# Editing a minibinder against a DUF4410 protein

The binder covered an exposed strand edge and a neighbouring helix on a DUF4410 domain-containing protein from Sphingomonadales. The strand offered backbone hydrogen bonds and greasy side chains, while the helix mixed charged and aromatic groups. Every structure and outcome here was computed, and none was measured.

Target: MNRIAFAAIAAFSLSACTSSMLTVEQPYAGSQRFTTATVVRAPSSVTIDPDDLGYTNRRLETALFSGQSPVFDPGQQLTIRWRYVGFDEGSRVGRWLAPGVAGGSKIVLEAEFVDQGGRILSTVRSQAEVGAGLIGGTGKSGIDKAVEEIADYAAANFQ

Starting binder: MRYYSFYIYPDGRIEVKAYRPDDRRRYRVPRGARVVVVMASRSSPPYREAERAARRRARRRLAQ

Here is the predicted structure of the unmutated complex.
């Protein structure tokens, strides 16, 4: 398979239907890089289905620690603290969408990058659309995209 | 579809750069800047939403 054919297949895999926005609320001003990280969930005032919280955690750990080129090894140098946050008006995740009802909602996933001293080095918010199809898989593609953006941000700035 | 990074500088200037999906620079933040990154088509509603978000942030920086 040549690179052109592989690139076309990869374009299909990106699912051009899903758009997203990542906002850097606090950029990383330092130059230190990290080889290990841990992922923890922070308290949130937004009610999210426990299955979606579990899924989000697994996708974050996979995106950061798995694959041929992991972003980090597991460890304590950097803490990646995540939570679902408020939302642009009216957005809800999970149980707010009725089965079989078509519609677009948005999730906003916040990640803080914290050093061993507890200082917040950077904060980002990843916003993605959550599809409202008959199958929860479309909702999960929004979570996948939001997680992917956070992991790509981490790789670009902390790895 | 492309990634667009809106760089918002302390003087309120906005610079927009387009990146291929595999370009690691799309999430690098220049010194002193803030950034909004969007994956969208150039004239699409998501692009315009990101542009509005960048303008809001530019206004906040000018007020500092």

The binder's third strand paired with target Ser20, Leu22 and Val24, a loop lay against target Asp152 and Tyr153, and its helix reached target Lys106 and Glu25. Each mutant edited the incumbent, the best binder so far.

Mutant 1. Next to the incumbent, a variant with glutamine in place of Arg28, glutamate in place of Val29 and isoleucine in place of Val38 was predicted to bind far worse. In the loop, Arg28 had rested on target Ala156, and Val29 on target Val24 and Pro27. Charge may have suited that greasy patch poorly, but no reliable pose emerged to check.

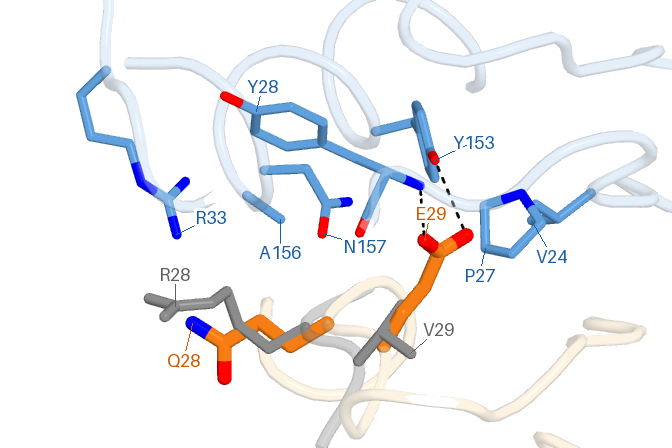
Glutamine in place of Arg28 and glutamate in place of Val29 near target Val24, Pro27 and Ala156, with old side chains gray, new ones orange and the target blue. Throughout, dashed lines are the polar contacts of just the one model drawn; only those that persist from model to model count as bonds in the text.

Mutant 2. Isoleucine in place of Tyr27 made a weaker predicted binder. This loop tyrosine had lain against target Leu22, Asp152 and Tyr153. The mutant could not be placed with confidence; perhaps a branched side chain fitted less well than a flat ring.

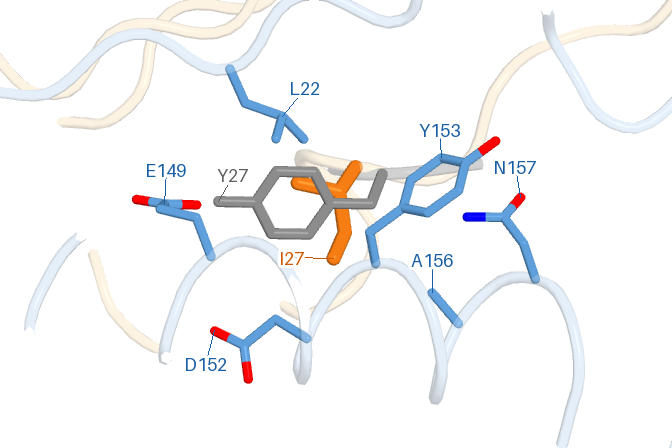
Isoleucine in place of Tyr27, near target Leu22, Asp152 and Tyr153.

Mutant 3. Putting tyrosine in place of Arg26 was expected to weaken binding. The loop's salt bridge to target Asp152 gave way to a glancing touch, and binder Tyr3 lost its hydrogen bond to target Lys145. A neutral ring apparently could not replace the charge pair.

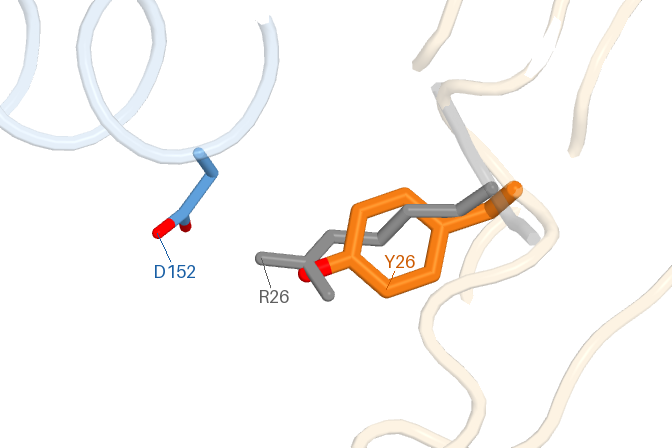
Tyrosine in place of Arg26, beside target Asp152.

Mutant 4. Against the incumbent, leucine in place of Val35 bound far better in the model and was carried forward. Both side chains touched target Val24, and the backbone pairing there was unchanged. Elsewhere, binder Met39 gained contact with target Lys145, and binder Glu49 with target Met21, so the longer leucine may have seated the whole binder better.

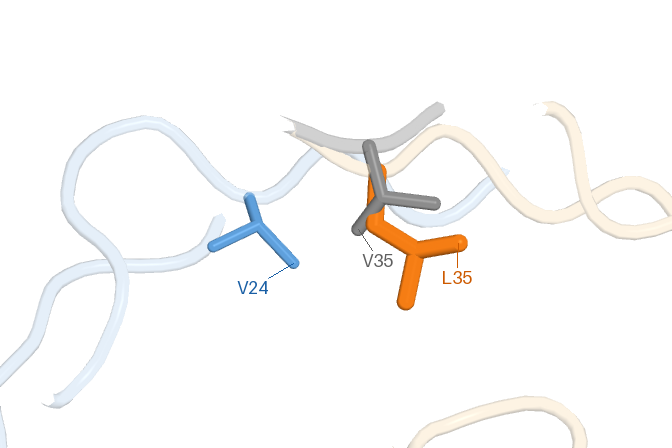
Leucine in place of Val35, beside target Val24.

Mutant 5. With valine in place of Leu35, tyrosine in place of Met39 and leucine in place of Arg57, the mutant was a weaker predicted binder. Tyr39 added hydrogen bonds to target Ala16 and Ser19, but the binder's helix lost its salt bridge to target Glu25. Giving up Leu35 may also have hurt.

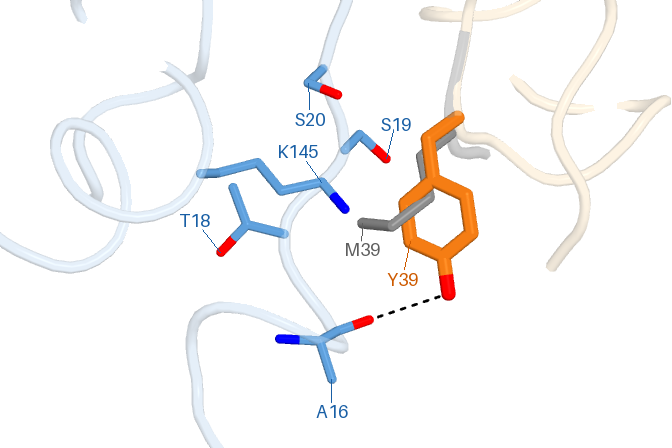
Tyrosine in place of Met39, near target Ala16, Ser19 and Lys145.

Mutant 6. Adding valine in place of Arg34 and leucine in place of Met39 was expected to loosen binding. Val34 only grazed target Pro27, and Leu39 traded target Ser20 and Lys145 for Thr18 and Met21. The strand slipped, with binder Val36 taking over Leu35's pairing to target Val24.

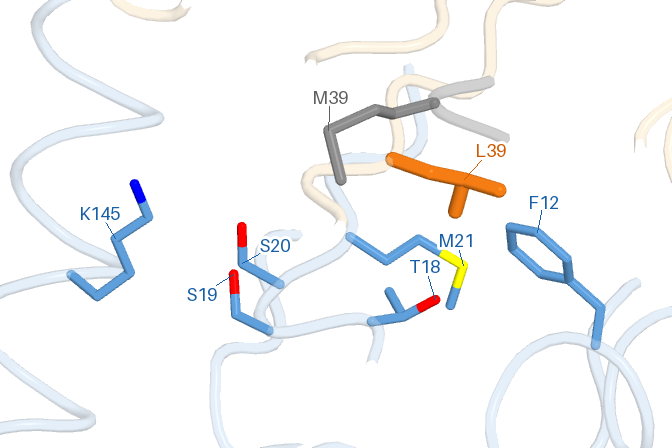
Leucine in place of Met39, near target Thr18, Ser20 and Met21.

Mutant 7. Compared with the incumbent, phenylalanine in place of Glu49 plus isoleucine in place of Arg56 was predicted to bind worse. On the binder's helix, Phe49 touched target Met21 and Trp96 but gave up the salt bridge to target Lys106 and the hydrogen bond to target Gln127. That was the likelier cost, since position 56 had no lasting contact.

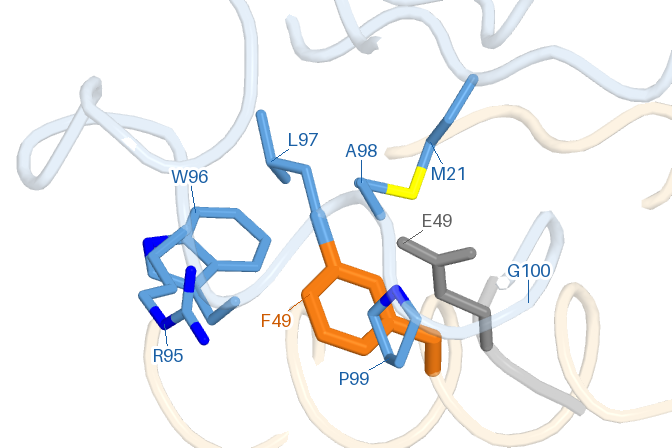
Phenylalanine in place of Glu49, near target Met21 and Trp96.

Mutant 8. Histidine in place of Tyr27 made a much weaker predicted binder. Tyrosine had covered target Leu22, Glu149, Asp152 and Tyr153. The smaller, more polar ring may have covered less in this background, though no trustworthy pose was available to show it.

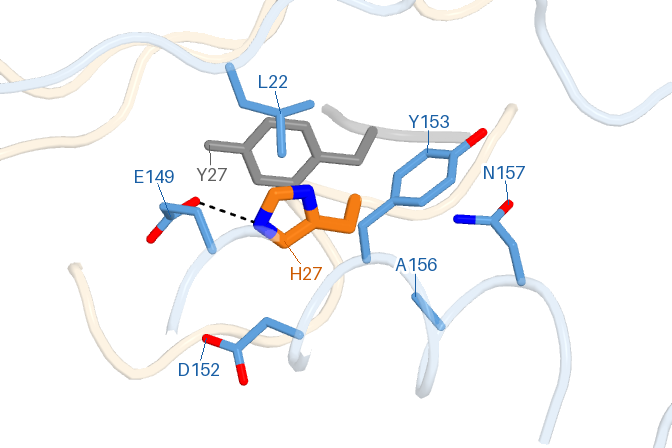
Histidine in place of Tyr27, near target Leu22, Glu149 and Tyr153.

Mutant 9. Putting phenylalanine in place of Met39 was expected to weaken binding greatly. The ring lost methionine's contact with target Lys145 and hardly reached target Ser20. The strand slipped again, suggesting that this incumbent could not house the rigid ring in its original alignment.

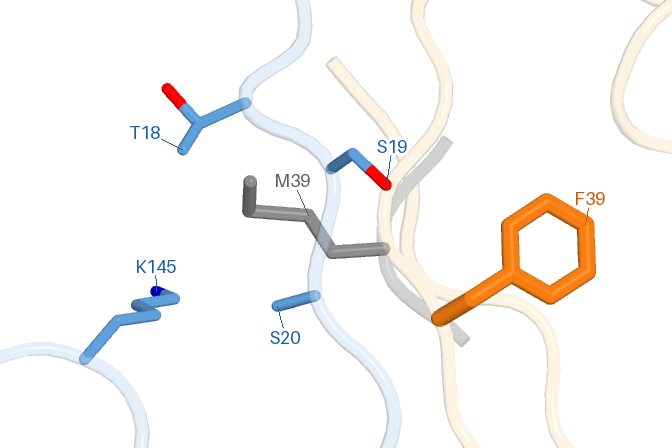
Phenylalanine in place of Met39, near target Ser20 and Lys145.

Mutant 10. Beside the incumbent, a variant with tyrosine in place of Arg28, phenylalanine in place of Leu35 and tyrosine in place of Arg60 bound worse in the model. Tyr28 lacked arginine's hydrogen bond to target Ala156, and position 60 stayed clear of the target. Phe35, perhaps too bulky, left target Val24 for Val93 as the strand moved.

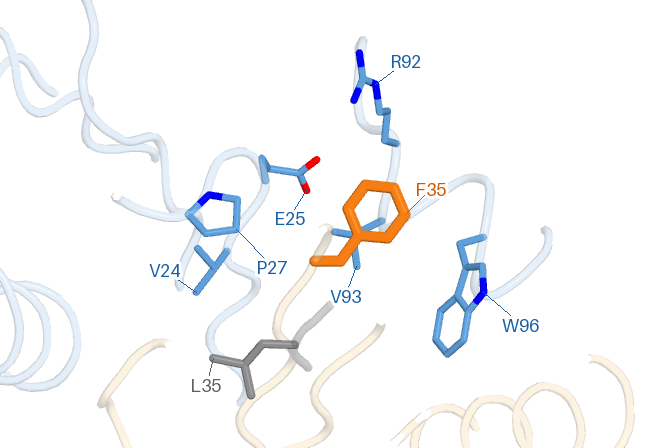
Phenylalanine in place of Leu35, near target Val24 and Val93, with the old binder laid onto the new pose.

Mutant 11. Lysine in place of Arg24, valine in place of Ala50 and lysine in place of Arg56 gave a weaker predicted binder. Position 24, in the loop, lost its salt bridge to target Asp152. The pose shifted, and position 50, on the helix, left target Met21 for Trp96 and Leu97. Either change could have been responsible.

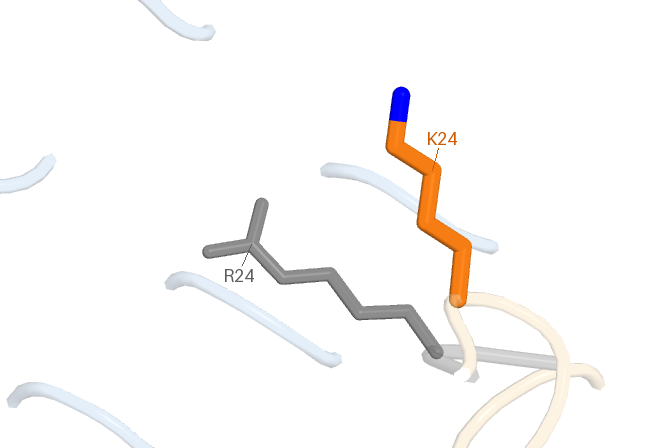
Lysine in place of Arg24, with the old binder laid onto the new pose and no target residue close enough to draw.

Mutant 12. Adding arginine in place of Pro21, alanine in place of Val29 and valine in place of Leu35 was expected to make binding far weaker. Position 21 made no steady contact, and Ala29 lost valine's light touch on target Val24 and Pro27. Binder Glu49 also left target Met21, reversing a gain that had arrived with Leu35.

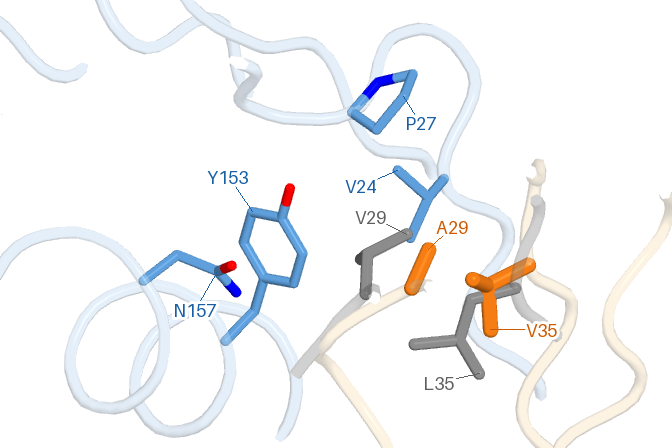
Valine in place of Leu35 and alanine in place of Val29, near target Val24 and Pro27.

Mutant 13. Next to the incumbent, arginine in place of Tyr27 with glutamine in place of Arg56 was predicted to bind far worse. No dependable pose was found. Of the two old residues only Tyr27 had gripped the target, making its ring the more plausible loss.

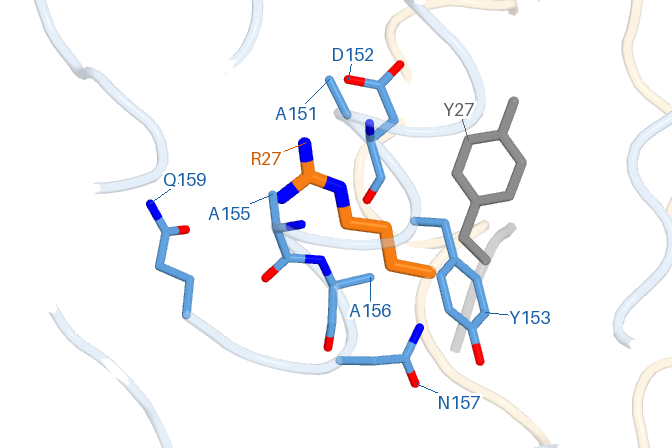
Arginine in place of Tyr27, near target Asp152 and Tyr153, with the variant laid onto the earlier design's pose.

Mutant 14. Phenylalanine in place of Tyr3 and tyrosine in place of Glu49 made a much weaker predicted binder. Lacking a hydroxyl, Phe3 on the first strand could not hydrogen-bond to target Lys145. Tyr49 kept target Met21 but lost Lys106 and Gln127, so both edits removed polar links.

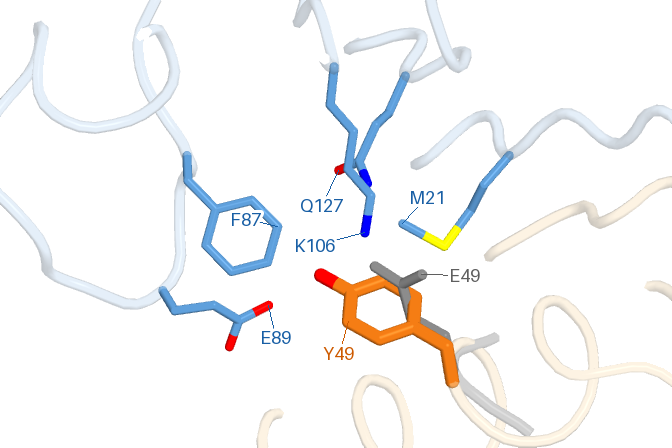
Tyrosine in place of Glu49, near target Met21, Lys106 and Gln127.

Mutant 15. Putting phenylalanine in place of Met39 and glutamate in place of Pro46 was expected to tighten binding, and both were kept. This time Phe39 stayed paired with target Ser20 and nestled against target Ala16, Thr18 and Lys145. Glu46 still touched target Ser19, despite a like charge nearby at target Glu129. Only Glu46 distinguished this from mutant 9, so replacing the helix proline may have let the ring settle.

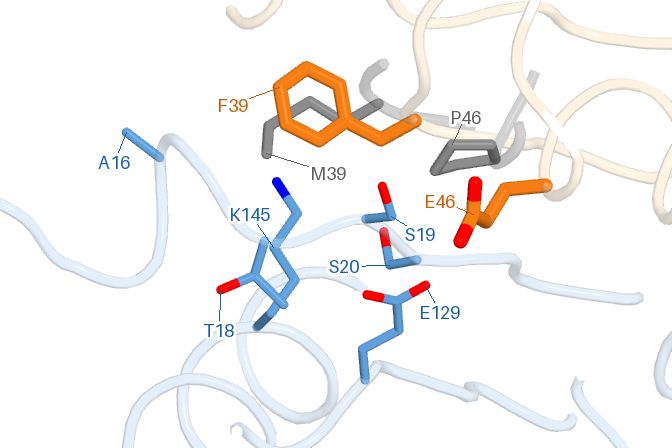
Phenylalanine in place of Met39 and glutamate in place of Pro46, near target Ala16, Ser19, Glu129 and Lys145.

Mutant 16. Against the incumbent, alanine in place of Tyr27 with valine in place of Leu35 bound far worse in the model. Ala27 kept target Asp152 and the backbone bond to target Asn157 but lost target Leu22, Glu149 and Tyr153. Val35 stayed paired. New bonds from binder Tyr3 and Arg26 to target Glu149 apparently could not offset the smaller side chains.

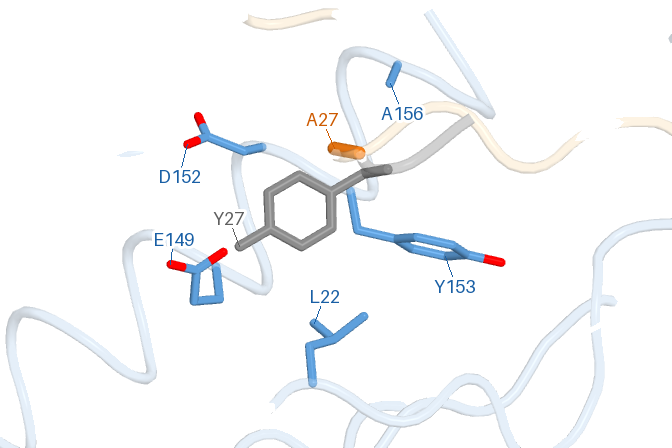
Alanine in place of Tyr27, near target Leu22, Asp152 and Tyr153.

Mutant 17. Tyrosine in place of Ala40, threonine in place of Glu49 and glutamine in place of Arg56 gave a much weaker predicted binder. Tyr40 gained contact along target Thr18 to Ser20, but the strand slipped, and Thr49 lost target Met21, Lys106 and Gln127. Position 56 remained uninvolved.

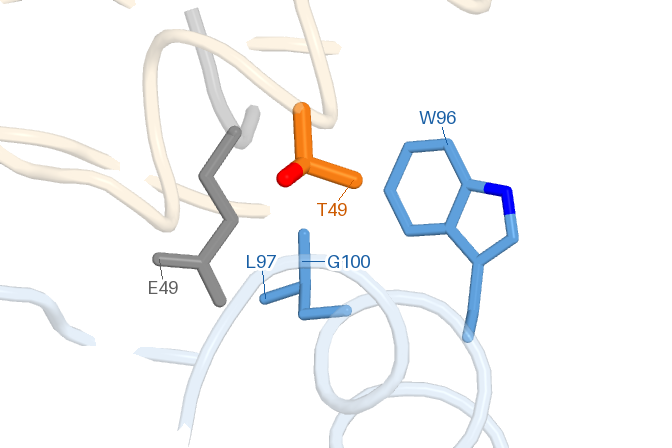
Threonine in place of Glu49, near target Trp96, Leu97 and Gly100, with the old binder laid onto the new pose.

Mutant 18. Adding valine in place of Ile14, histidine in place of Tyr27 and leucine in place of Arg57 was expected to strengthen binding, and all were kept. His27 left target Leu22 but held Asp152 and Tyr153, and both it and binder Tyr3 hydrogen-bonded to target Glu149. Neither Val14 nor Leu57 made steady contact, so the bridge to target Glu25 went. The contacts did not explain why histidine fared differently from mutant 8, and no edit could take sole credit.

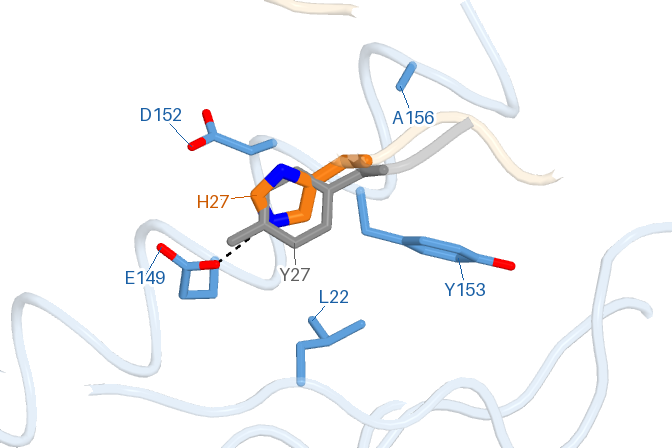
Histidine in place of Tyr27, near target Glu149, Asp152 and Tyr153.

Mutant 18 was the best overall, with a confidently modelled interface and far better predicted binding than the start.

Final binder: MRYYSFYIYPDGRVEVKAYRPDDRRRHRVPRGARLVVVFASRSSPEYREAERAARRLARRRLAQ

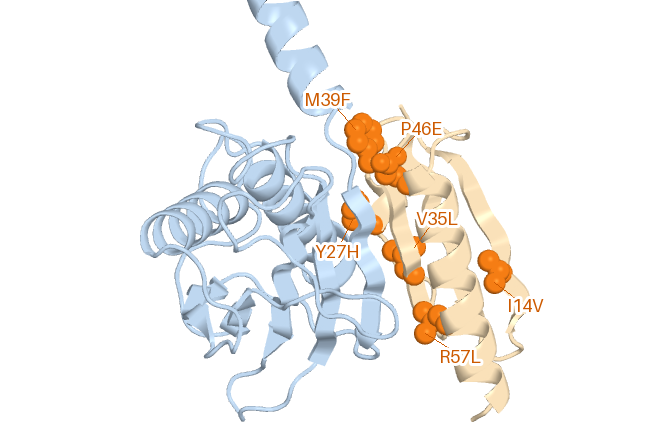
The final complex, with the target pale blue, the binder pale orange and side chains that differ from the start as orange spheres.

The predictions favored a binder strand paired through positions 35, 37 and 39 with target Val24, Leu22 and Ser20. Leucine at 35 was the clearest single gain, while phenylalanine at 39 helped only alongside Glu46. Against the target's helix, they favored arginine at 26 for Asp152, a tyrosine hydroxyl at 3 for Lys145, and a flat ring at 27, with histidine succeeding only in the last combination. Glutamate at 49 suited target Lys106 and Gln127, whereas the salt bridge from position 57 was dispensable in the final design. The things to avoid were non-aromatic residues at 27, loss of the charge at 26 or 49, and edits that slid the strand out of alignment, which always lowered predicted binding whatever contacts they added.